# Shaping an antibody interface against a PadR-family protein

A glutamate projects from a helix of the target, a transcription regulator PadR N-terminal domain-containing protein from Bacillales, and meets arginines on the heavy chain of the starting antibody Fv. It belongs to a mostly helical site rich in charged and polar side chains.

Target sequence: MGNSKNEHSKDKVYVCSASAPKNLLIPCVLLLLRRMSNYGYQIVHDLVEFGFSSIDPGYVYRILRQLESEKFVQSRWEVSSGGPPKRMYSITDVGNEYLDTWSQALEKYQYTLKRFFSMYERLLFSSTENKK

Starting Fv: VH: EVQLQESGPSLVKPSQTLSLTCSVTGDSIDSNRWSWIRKFPGNKLEYMGYIRFSGSTFYHPSLKSRISITRDTSKNQYYLQLNSVTTEDTATYYCASLLKKVWGAGTTVTVSS VL: DIVLTQSPATLSVTPGDSVSLSCRASQSINNVLHWYQQKSHESPRLLIKYTKLLASGIPSRFSGSGSGTDFTLSINSVETEDFGMYFCQQYFQQPTTFGGGTKLEIK

Predicted complex (target, then binder):
Amino acid sequence: MGNSKNEHSKDKVYVCSASAPKNLLIPCVLLLLRRMSNYGYQIVHDLVEFGFSSIDPGYVYRILRQLESEKFVQSRWEVSSGGPPKRMYSITDVGNEYLDTWSQALEKYQYTLKRFFSMYERLLFSSTENKK
Amino acid sequence: EVQLQESGPSLVKPSQTLSLTCSVTGDSIDSNRWSWIRKFPGNKLEYMGYIRFSGSTFYHPSLKSRISITRDTSKNQYYLQLNSVTTEDTATYYCASLLKKVWGAGTTVTVSS
Amino acid sequence: DIVLTQSPATLSVTPGDSVSLSCRASQSINNVLHWYQQKSHESPRLLIKYTKLLASGIPSRFSGSGSGTDFTLSINSVETEDFGMYFCQQYFQQPTTFGGGTKLEIK
């Protein structure tokens, strides 16, 4: 009974609540970078195109650093006249291949979700009608 | 080992529908995206479209009014239909998984009266 | 549609020569470009993925380079098995398109 915890711990959260699958942001970030190289703040902004209800910018920057450490993205500092340097992120060749792997996995996941909702709807009505 | 094999008529008359079959072995068509590509006599390659394992499709805009790609998961086959063909549709037709980078051997179709 | 222009159309070489094949895109394709080899009566064979990434089982004498709109396939010390057609493909934007090809033939 007292085992429900406040979900501030990143390592434990998703098992205890109905939440979006982990790491869905990774393929979305890679896809935005396949479209064009961009700055981190713009990537955070553009992620709304995927319908996320809220996006922790800190988490997105952590994803970008992880992707860079694994050589899926690269970055360089750009100096613009009249402003501070900005970090430009670009997808790498290996990152593009990784994105394709994600695309295949997400397509299978999309199919799994379709089957889930089909069964969910059928079982709900079948229980009401007492069917097999 | 994934293998793809095209089959269908080698000769089709103008205005008829070209129908081809791709038989897939070594993988389930429920697990990939499956494409049709054709090569014209001048060695120009044209991507025609694909079907996802979910059944949704993408078609090249220039063919969208005439093309249909369908599948039969129980036979592990997918299909090309190209309506209202002309002599300009004479080509070698390939089925392929571009994500897995595997192609069939191709089948040559001549459109002639 | 994104047009890919390959040059030269034909390249005649002696085995042992090193060669470069060019592919130019009509707009930036952010390095989402693949190279294929096709010999007579065979299926296309993937050589290079994403401009530079060597496909599995492809000899290291093949390499790719370029960025933006200008891309190159290089073959260091051509072998007799390398003669045939070479195509580039962009997978950046639908519809995916192919170059017109370069025929590599024995001099």
């Amino acid at each position: 009974m007292g085992n429900s915890k406040n979900e501030h711990s990143k390592d434990k959260v998703y098992v205890c609540s109905a939440s979006a699958p982990k790491n869905l942001l990774i393929p979305c970030v890679l896809l935005l970078l396949r479209r064009m190289s961009n700055y981190g703040y713009q990537i955070v902004h553009d992620l709304v195109e995927f319908g996320f209800s809220s996006i922790d910018p800190g988490y997105v920057y952590r994803i970008l650093r992880q992707l860079e450490s694994e050589k899926f993205v690269q970055s360089r500092w750009e100096v613009s006249s009249g402003g501070p340097p900005k970090r430009m992120y670009s997808i790498t060749d290996v990152g593009n291949e990784y994105l394709d792997t994600w695309s295949q996995a997400l397509e299978k996941y999309q199919y799994t979700l379709k089957r889930f909702f089909s069964m969910y709807e059928r079982l709900l009505f079948s229980s009401t009608e007492n069917k097999k | 080992e994934v293998q793809l094999q095209e089959s269908g008529p080698s000769l089709v008359k103008p205005s008829q529908t070209l129908s081809l079959t791709c038989s897939v072995t070594g993988d389930s068509i429920d697990s990939n995206r499956w494409s049709w590509i054709r090569k014209f006599p001048g060695n120009k390659l044209e991507y025609m479209g694909y079907i996802r394992f979910s059944g949704s499709t993408f078609y090249h805009p220039s063919l969208k009014s005439r093309i249909s790609i369908t599948r039969d998961t129980s036979k592990n086959q997918y299909y090309l239909q190209l309506n209202s063909v002309t002599t300009e549709d004479t080509a070698t037709y390939y089925c392929a998984s571009l994500l897995k980078k595997v192609w069939g051997a191709g089948t040559t179709v001549t459109v002639s009266s | 549609d994104i047009v890919l222009t390959q040059s030269p159309a034909t390249l005649s070489v002696t085995p042992g020569d090193s060669v470069s094949l060019s592919c130019r895109a009509s707009q930036s394709i952010n390095n989402v470009l693949h190279w294929y080899q096709q010999k007579s009566h065979e299926s296309p064979r993937l050589l290079i993925k994403y401009t530079k990434l060597l496909a599995s089982g492809i000899p290291s004498r093949f390499s790719g380079s370029g960025s933006g709109t200008d891309f190159t396939l290089s073959i260091n010390s051509v072998e007799t098995e390398d003669f045939g057609m070479y195509f580039c493909q962009q997978y950046f934007q639908q519809p995916t398109t192919f170059g017109g090809g370069t025929k590599l033939e024995i001099k």

All structures here are models, and every change in binding is a computed estimate that no experiment has checked. Residues are numbered sequentially along each chain. Each design is compared with the baseline, the best sequence up to that point.

## 1. Light-chain Val32 to Gln

Mutating light-chain Val32 to Gln is predicted to weaken binding greatly. In CDR-L1, the valine rests against target Arg34, whereas the mutant cannot be placed reliably on the target. A longer, polar side chain may fit poorly where a compact, nonpolar one sat. The starting Fv remains the baseline.

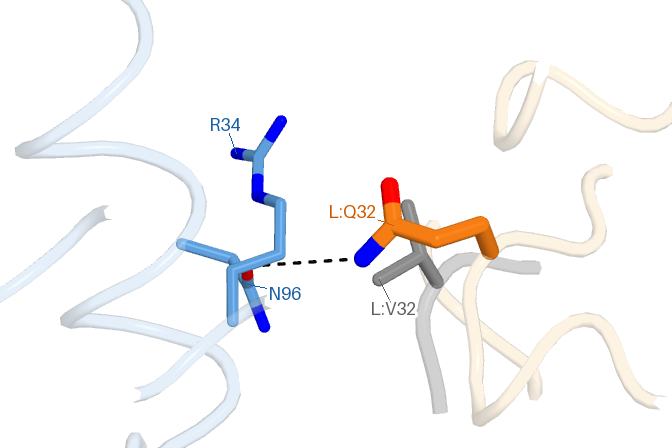
Light-chain Val32 to Gln beside target Arg34 and Asn96, with the old side chain in gray, the new one in orange and target residues in blue. These views use one predicted model apiece and draw its polar contacts as dashes; only those that persist from model to model count as bonds in the text.

## 2. Heavy-chain Arg52 to Asn

With heavy-chain Arg52 to Asn, predicted affinity decreases sharply. This CDR-H2 arginine lies against the helical glutamate, target Glu107, and forms a salt bridge with it. Asparagine has neither the charge nor the reach of arginine, but the mutant's placement is too uncertain to show which loss matters. Arginine is retained.

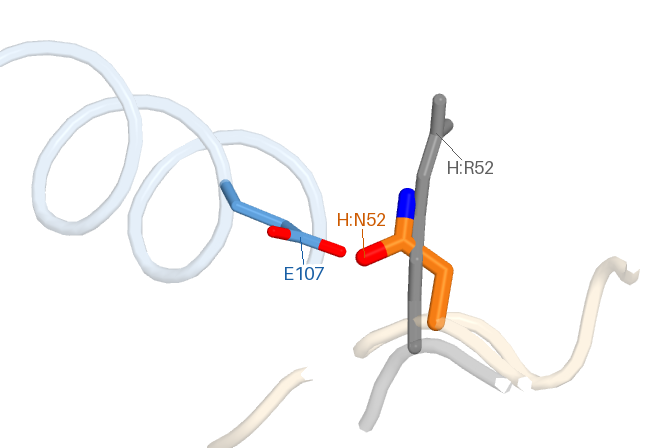
Heavy-chain Arg52 to Asn, superimposed on the baseline pose, near target Glu107.

## 3. Light-chain Tyr50 to Arg

Computed binding goes down steeply for light-chain Tyr50 to Arg. The CDR-L2 tyrosine lies across target Asp93, Asn96 and Glu97 and hydrogen-bonds to Asp100. Arginine complements this acidic patch in charge, yet yields no dependable complex, suggesting that charge cannot replace the fit of the ring. The mutation is discarded.

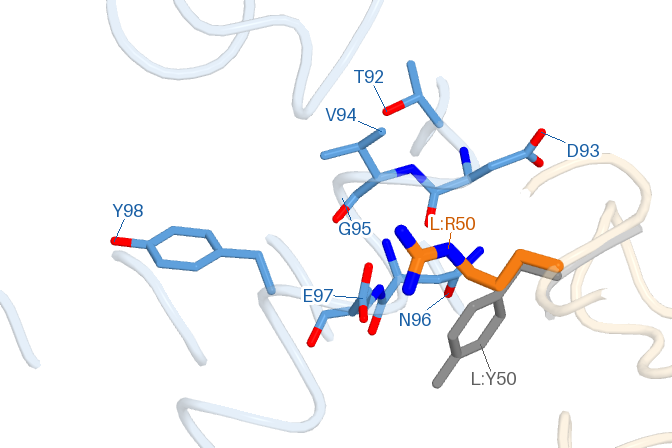
Light-chain Tyr50 to Arg, overlaid on the baseline pose, with target residues Thr92 through Tyr98.

## 4. Light-chain Tyr50 to Asn

Light-chain Tyr50 to Asn is predicted to weaken binding severely, and the baseline stands. Again the model settles on no trustworthy arrangement. Asparagine can form hydrogen bonds, but is probably too small to cover the helix from target Asp93 to Asp100. Both substitutions point to a need for tyrosine's broad ring, its hydroxyl, or the two together.

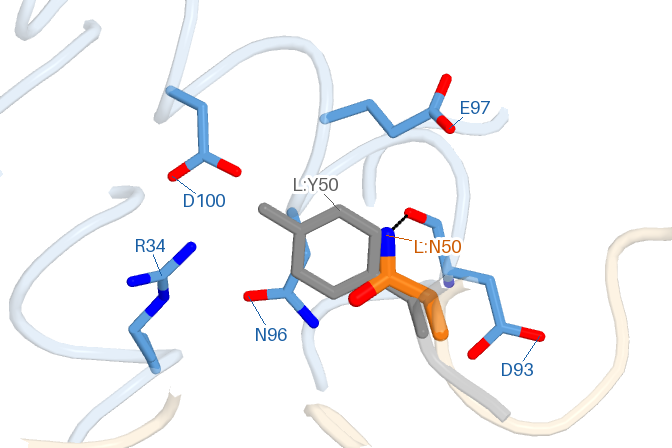
Light-chain Tyr50 to Asn among target Arg34, Asp93, Asn96, Glu97 and Asp100.

## 5. Light-chain Asn30 to Glu and Leu53 to Tyr

When light-chain Asn30 to Glu is combined with light-chain Leu53 to Tyr, predicted affinity decreases greatly. In the baseline, Asn30 of CDR-L1 hydrogen-bonds to the backbone of target Leu33 and Arg34, while Leu53 of CDR-L2 leans on target Glu97. Glutamate lacks the amide's hydrogen-bond donor, and tyrosine could crowd the helix. The mutant complex is unreliable and the effects cannot be separated, so either explanation is tentative. Neither mutation is kept.

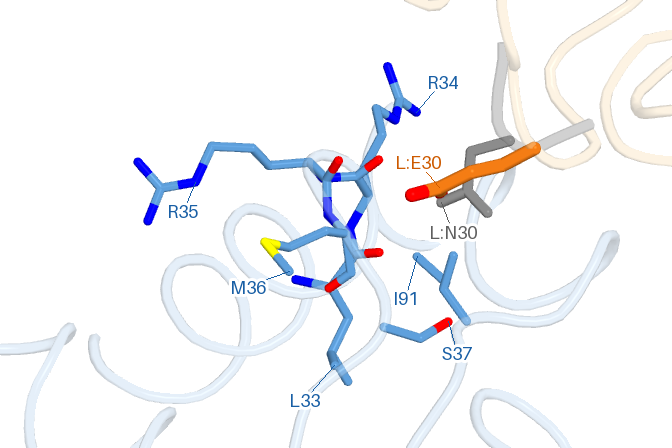
Light-chain Asn30 to Glu, placed on the baseline pose, near target Leu33 through Ser37 and Ile91.

## 6. Heavy-chain Phe53 to Leu

Heavy-chain Phe53 to Leu is predicted to strengthen binding. The CDR-H2 phenylalanine contacts target Glu107, Lys108 and Tyr111, and the smaller leucine keeps all but Tyr111. Elsewhere, the backbone of light-chain Asn30 gains a hydrogen bond to target Asn96, light-chain Asn31 gains one to target Asp93, and light-chain Lys49 settles against target Glu97.

Less bulk may let the whole Fv seat more favorably. Heavy-chain Arg52 loses its salt bridge in the process, so that bridge alone may not explain design 2. This design becomes the baseline.

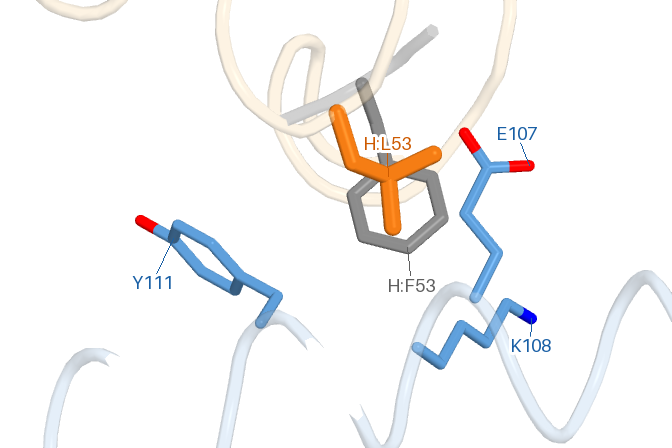
Heavy-chain Phe53 to Leu with target Glu107, Lys108 and Tyr111.

## 7. Heavy-chain Trp34 to Phe and Leu99 to Tyr

With heavy-chain Trp34 to Phe and Leu99 to Tyr together, computed binding goes up. In CDR-H3, leucine touches only target Gln104, whereas tyrosine lies against Ser103 and Gln104 and hydrogen-bonds to Ser103 and Glu107. Heavy-chain Arg33 also gains close contact with target Glu107, while light-chain Lys49 loses its packing against target Glu97.

Position 34 in CDR-H1 makes no lasting target contact with either side chain. The tyrosine hydroxyl, well suited to this polar helix, is the more visible explanation, but neither mutation is tested alone. Both enter the baseline.

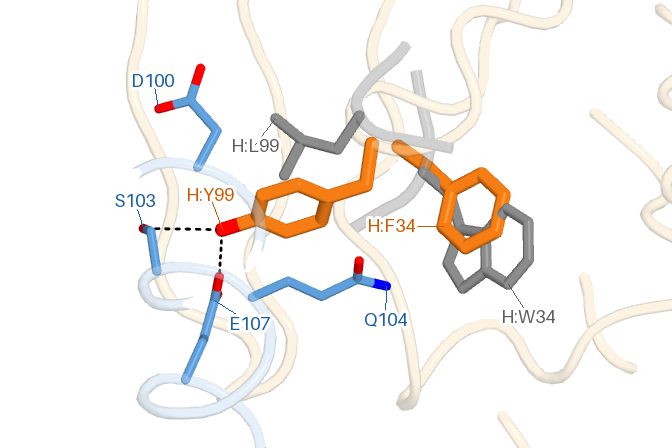
Heavy-chain Leu99 to Tyr and Trp34 to Phe, shown with target Asp100, Ser103, Gln104 and Glu107.

## 8. Light-chain Lys52 to Ser

For light-chain Lys52 to Ser, predicted affinity increases. The CDR-L2 lysine only grazes target Asp93 in the baseline, while serine hydrogen-bonds to it. A short, well-placed hydroxyl appears to serve this carboxylate better than a long, flexible cation, even though heavy-chain Tyr99 loses its hydrogen bond to target Ser103. Serine is carried forward.

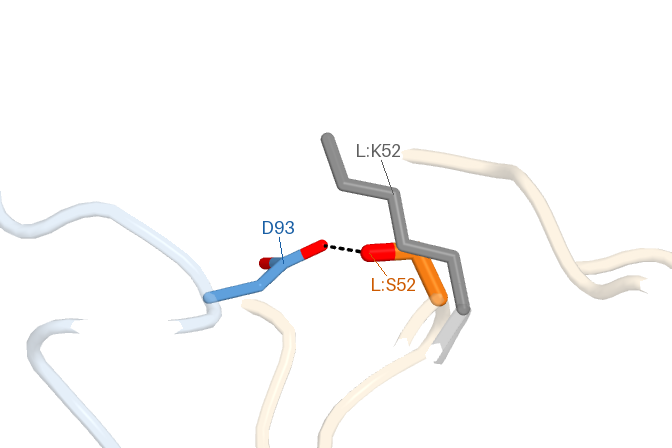
Light-chain Lys52 to Ser next to target Asp93.

## 9. Heavy-chain Gly55 to Asp

Heavy-chain Gly55 to Asp leaves computed binding essentially unchanged. Neither residue at this CDR-H2 position engages the target steadily, so the added charge seems to have no partner there. The baseline keeps glycine.

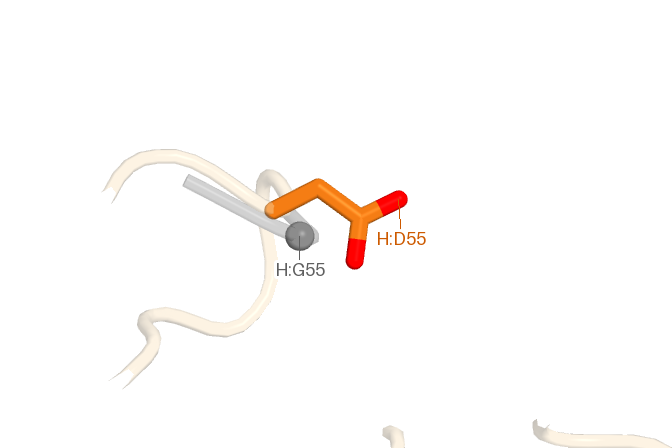
Heavy-chain Gly55 to Asp, with no target residue near enough to draw.

## 10. Heavy-chain Ser56 to Gly

After heavy-chain Ser56 to Gly, predicted affinity stays about the same. This neighboring position also lacks persistent target contact before and after, so removing the hydroxyl appears to cost the interface little. The mutation is not adopted.

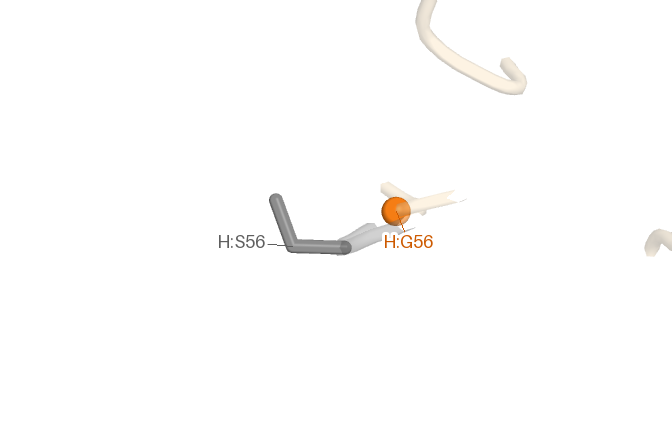
Heavy-chain Ser56 to Gly, too far from the target for any of its residues to appear.

## 11. Heavy-chain Asn32 to Tyr and light-chain Asn31 to Pro

Pairing heavy-chain Asn32 to Tyr with light-chain Asn31 to Pro is predicted to weaken binding. In CDR-H1, the asparagine brushes target Gln104, and tyrosine finds no stable contact. In CDR-L1, proline cannot donate a hydrogen bond, and the bond to target Asp93 gives way to a faint touch.

Light-chain Asn30 loses its bond to the target Leu33 backbone and bonds to target Asn96 through its side chain instead of its backbone. Light-chain Val32 gains contact with that same target asparagine, while heavy-chain Tyr99 loses its bond to target Glu107. The lost hydrogen bonds plausibly explain the decline, which cannot be assigned to either mutation alone. Both are dropped.

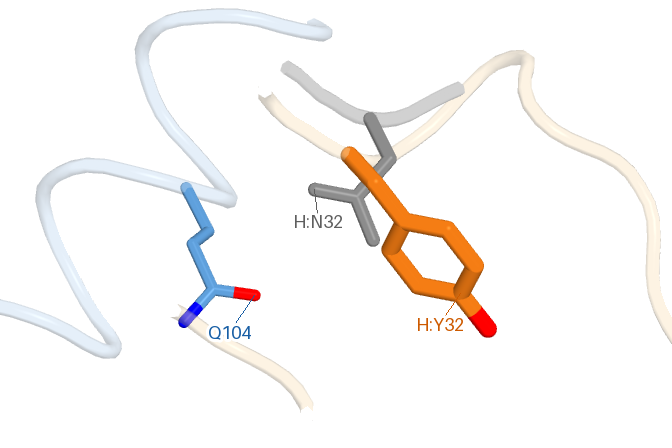
Heavy-chain Asn32 to Tyr near target Gln104.

## 12. Light-chain Lys49 to Asn

With light-chain Lys49 to Asn, computed binding goes down. This framework lysine lies along target Glu97 and forms a salt bridge with it, whereas the shorter, neutral asparagine scarcely reaches it. Length and positive charge both seem useful here, and lysine stays.

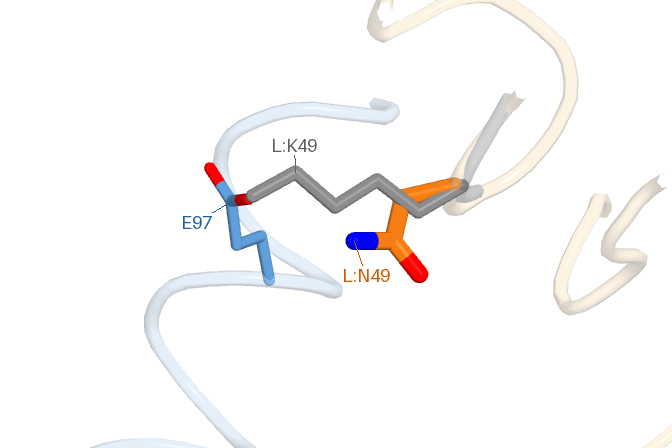
Light-chain Lys49 to Asn beside target Glu97.

## 13. Heavy-chain Asp30 to Phe and light-chain Ala55 to Val

Heavy-chain Asp30 to Phe with light-chain Ala55 to Val makes little difference to predicted affinity. In CDR-H1, phenylalanine rests on target Tyr111, which aspartate only skims. Position 55 in CDR-L2 has no steady target contact in either form. The added aromatic contact brings no evident net benefit in this pairing, and the baseline is unchanged.

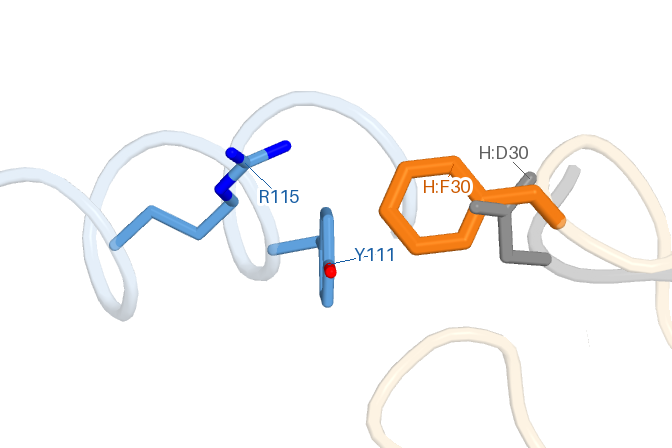
Heavy-chain Asp30 to Phe with target Tyr111 and Arg115.

## 14. Light-chain Asn30 to Val

Light-chain Asn30 to Val is predicted to weaken binding greatly. The asparagine's hydrogen bonds to the backbone of target Leu33 and Arg34 disappear, as does its own backbone bond to target Asn96. Valine makes only glancing contact with target Arg34, Arg35 and Met36.

Heavy-chain Tyr99 trades its bond to target Glu107 for one to Ser103 and contact with Asp100, and light-chain Asn31 gains a bond to the target Ile91 backbone. These gains do not compensate, and the mutation is rejected. Like glutamate in design 5, valine has no side-chain donor, which suggests that the amide anchors this loop.

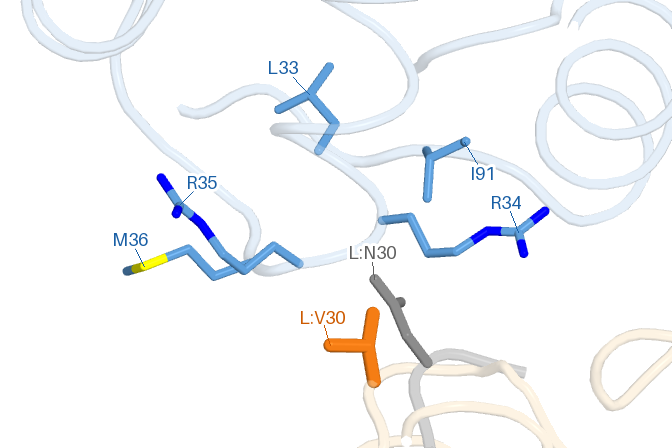
Light-chain Asn30 to Val among target Leu33, Arg34, Arg35, Met36 and Ile91.

## The resulting Fv and what the predictions favor

Design 8 is the best overall, with predicted binding far stronger than at the start and a confidently modelled interface. It carries heavy-chain Trp34 to Phe, Phe53 to Leu and Leu99 to Tyr, plus light-chain Lys52 to Ser.

Final Fv: VH: EVQLQESGPSLVKPSQTLSLTCSVTGDSIDSNRFSWIRKFPGNKLEYMGYIRLSGSTFYHPSLKSRISITRDTSKNQYYLQLNSVTTEDTATYYCASLYKKVWGAGTTVTVSS VL: DIVLTQSPATLSVTPGDSVSLSCRASQSINNVLHWYQQKSHESPRLLIKYTSLLASGIPSRFSGSGSGTDFTLSINSVETEDFGMYFCQQYFQQPTTFGGGTKLEIK

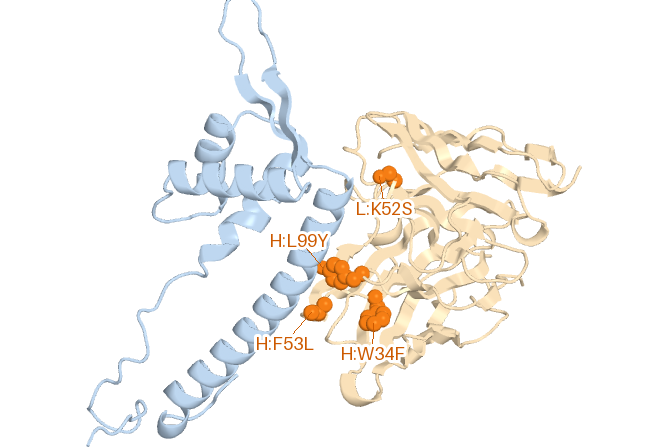
The final complex, with the target in pale blue, the Fv in pale orange and side chains that differ from the start as orange spheres.

Against the target's acidic stretch of Asp93, Glu97 and Asp100, the predictions favor precisely placed light-chain groups: a ring and hydroxyl at Tyr50, a long cation at Lys49, and short hydrogen-bond donors at Ser52 and probably Asn31, with Leu53 packed alongside. Near target Leu33 and Arg34, they favor an amide at light-chain Asn30 and a compact, nonpolar light-chain Val32.

Around target Glu107, the preferred heavy chain offers a salt bridge from Arg33, leucine rather than phenylalanine at position 53, and a hydroxyl from Tyr99, assessed only together with Phe34. It also keeps Arg52, although the final contacts do not explain that residue's value.

The predictions argue against replacing light-chain Asn30 or Tyr50, putting a longer polar residue at light-chain Val32, or removing the salt bridge of light-chain Lys49. Changes at the margins bring no computed gain, and even on this acidic surface, positive charge appears to help only where its geometry fits.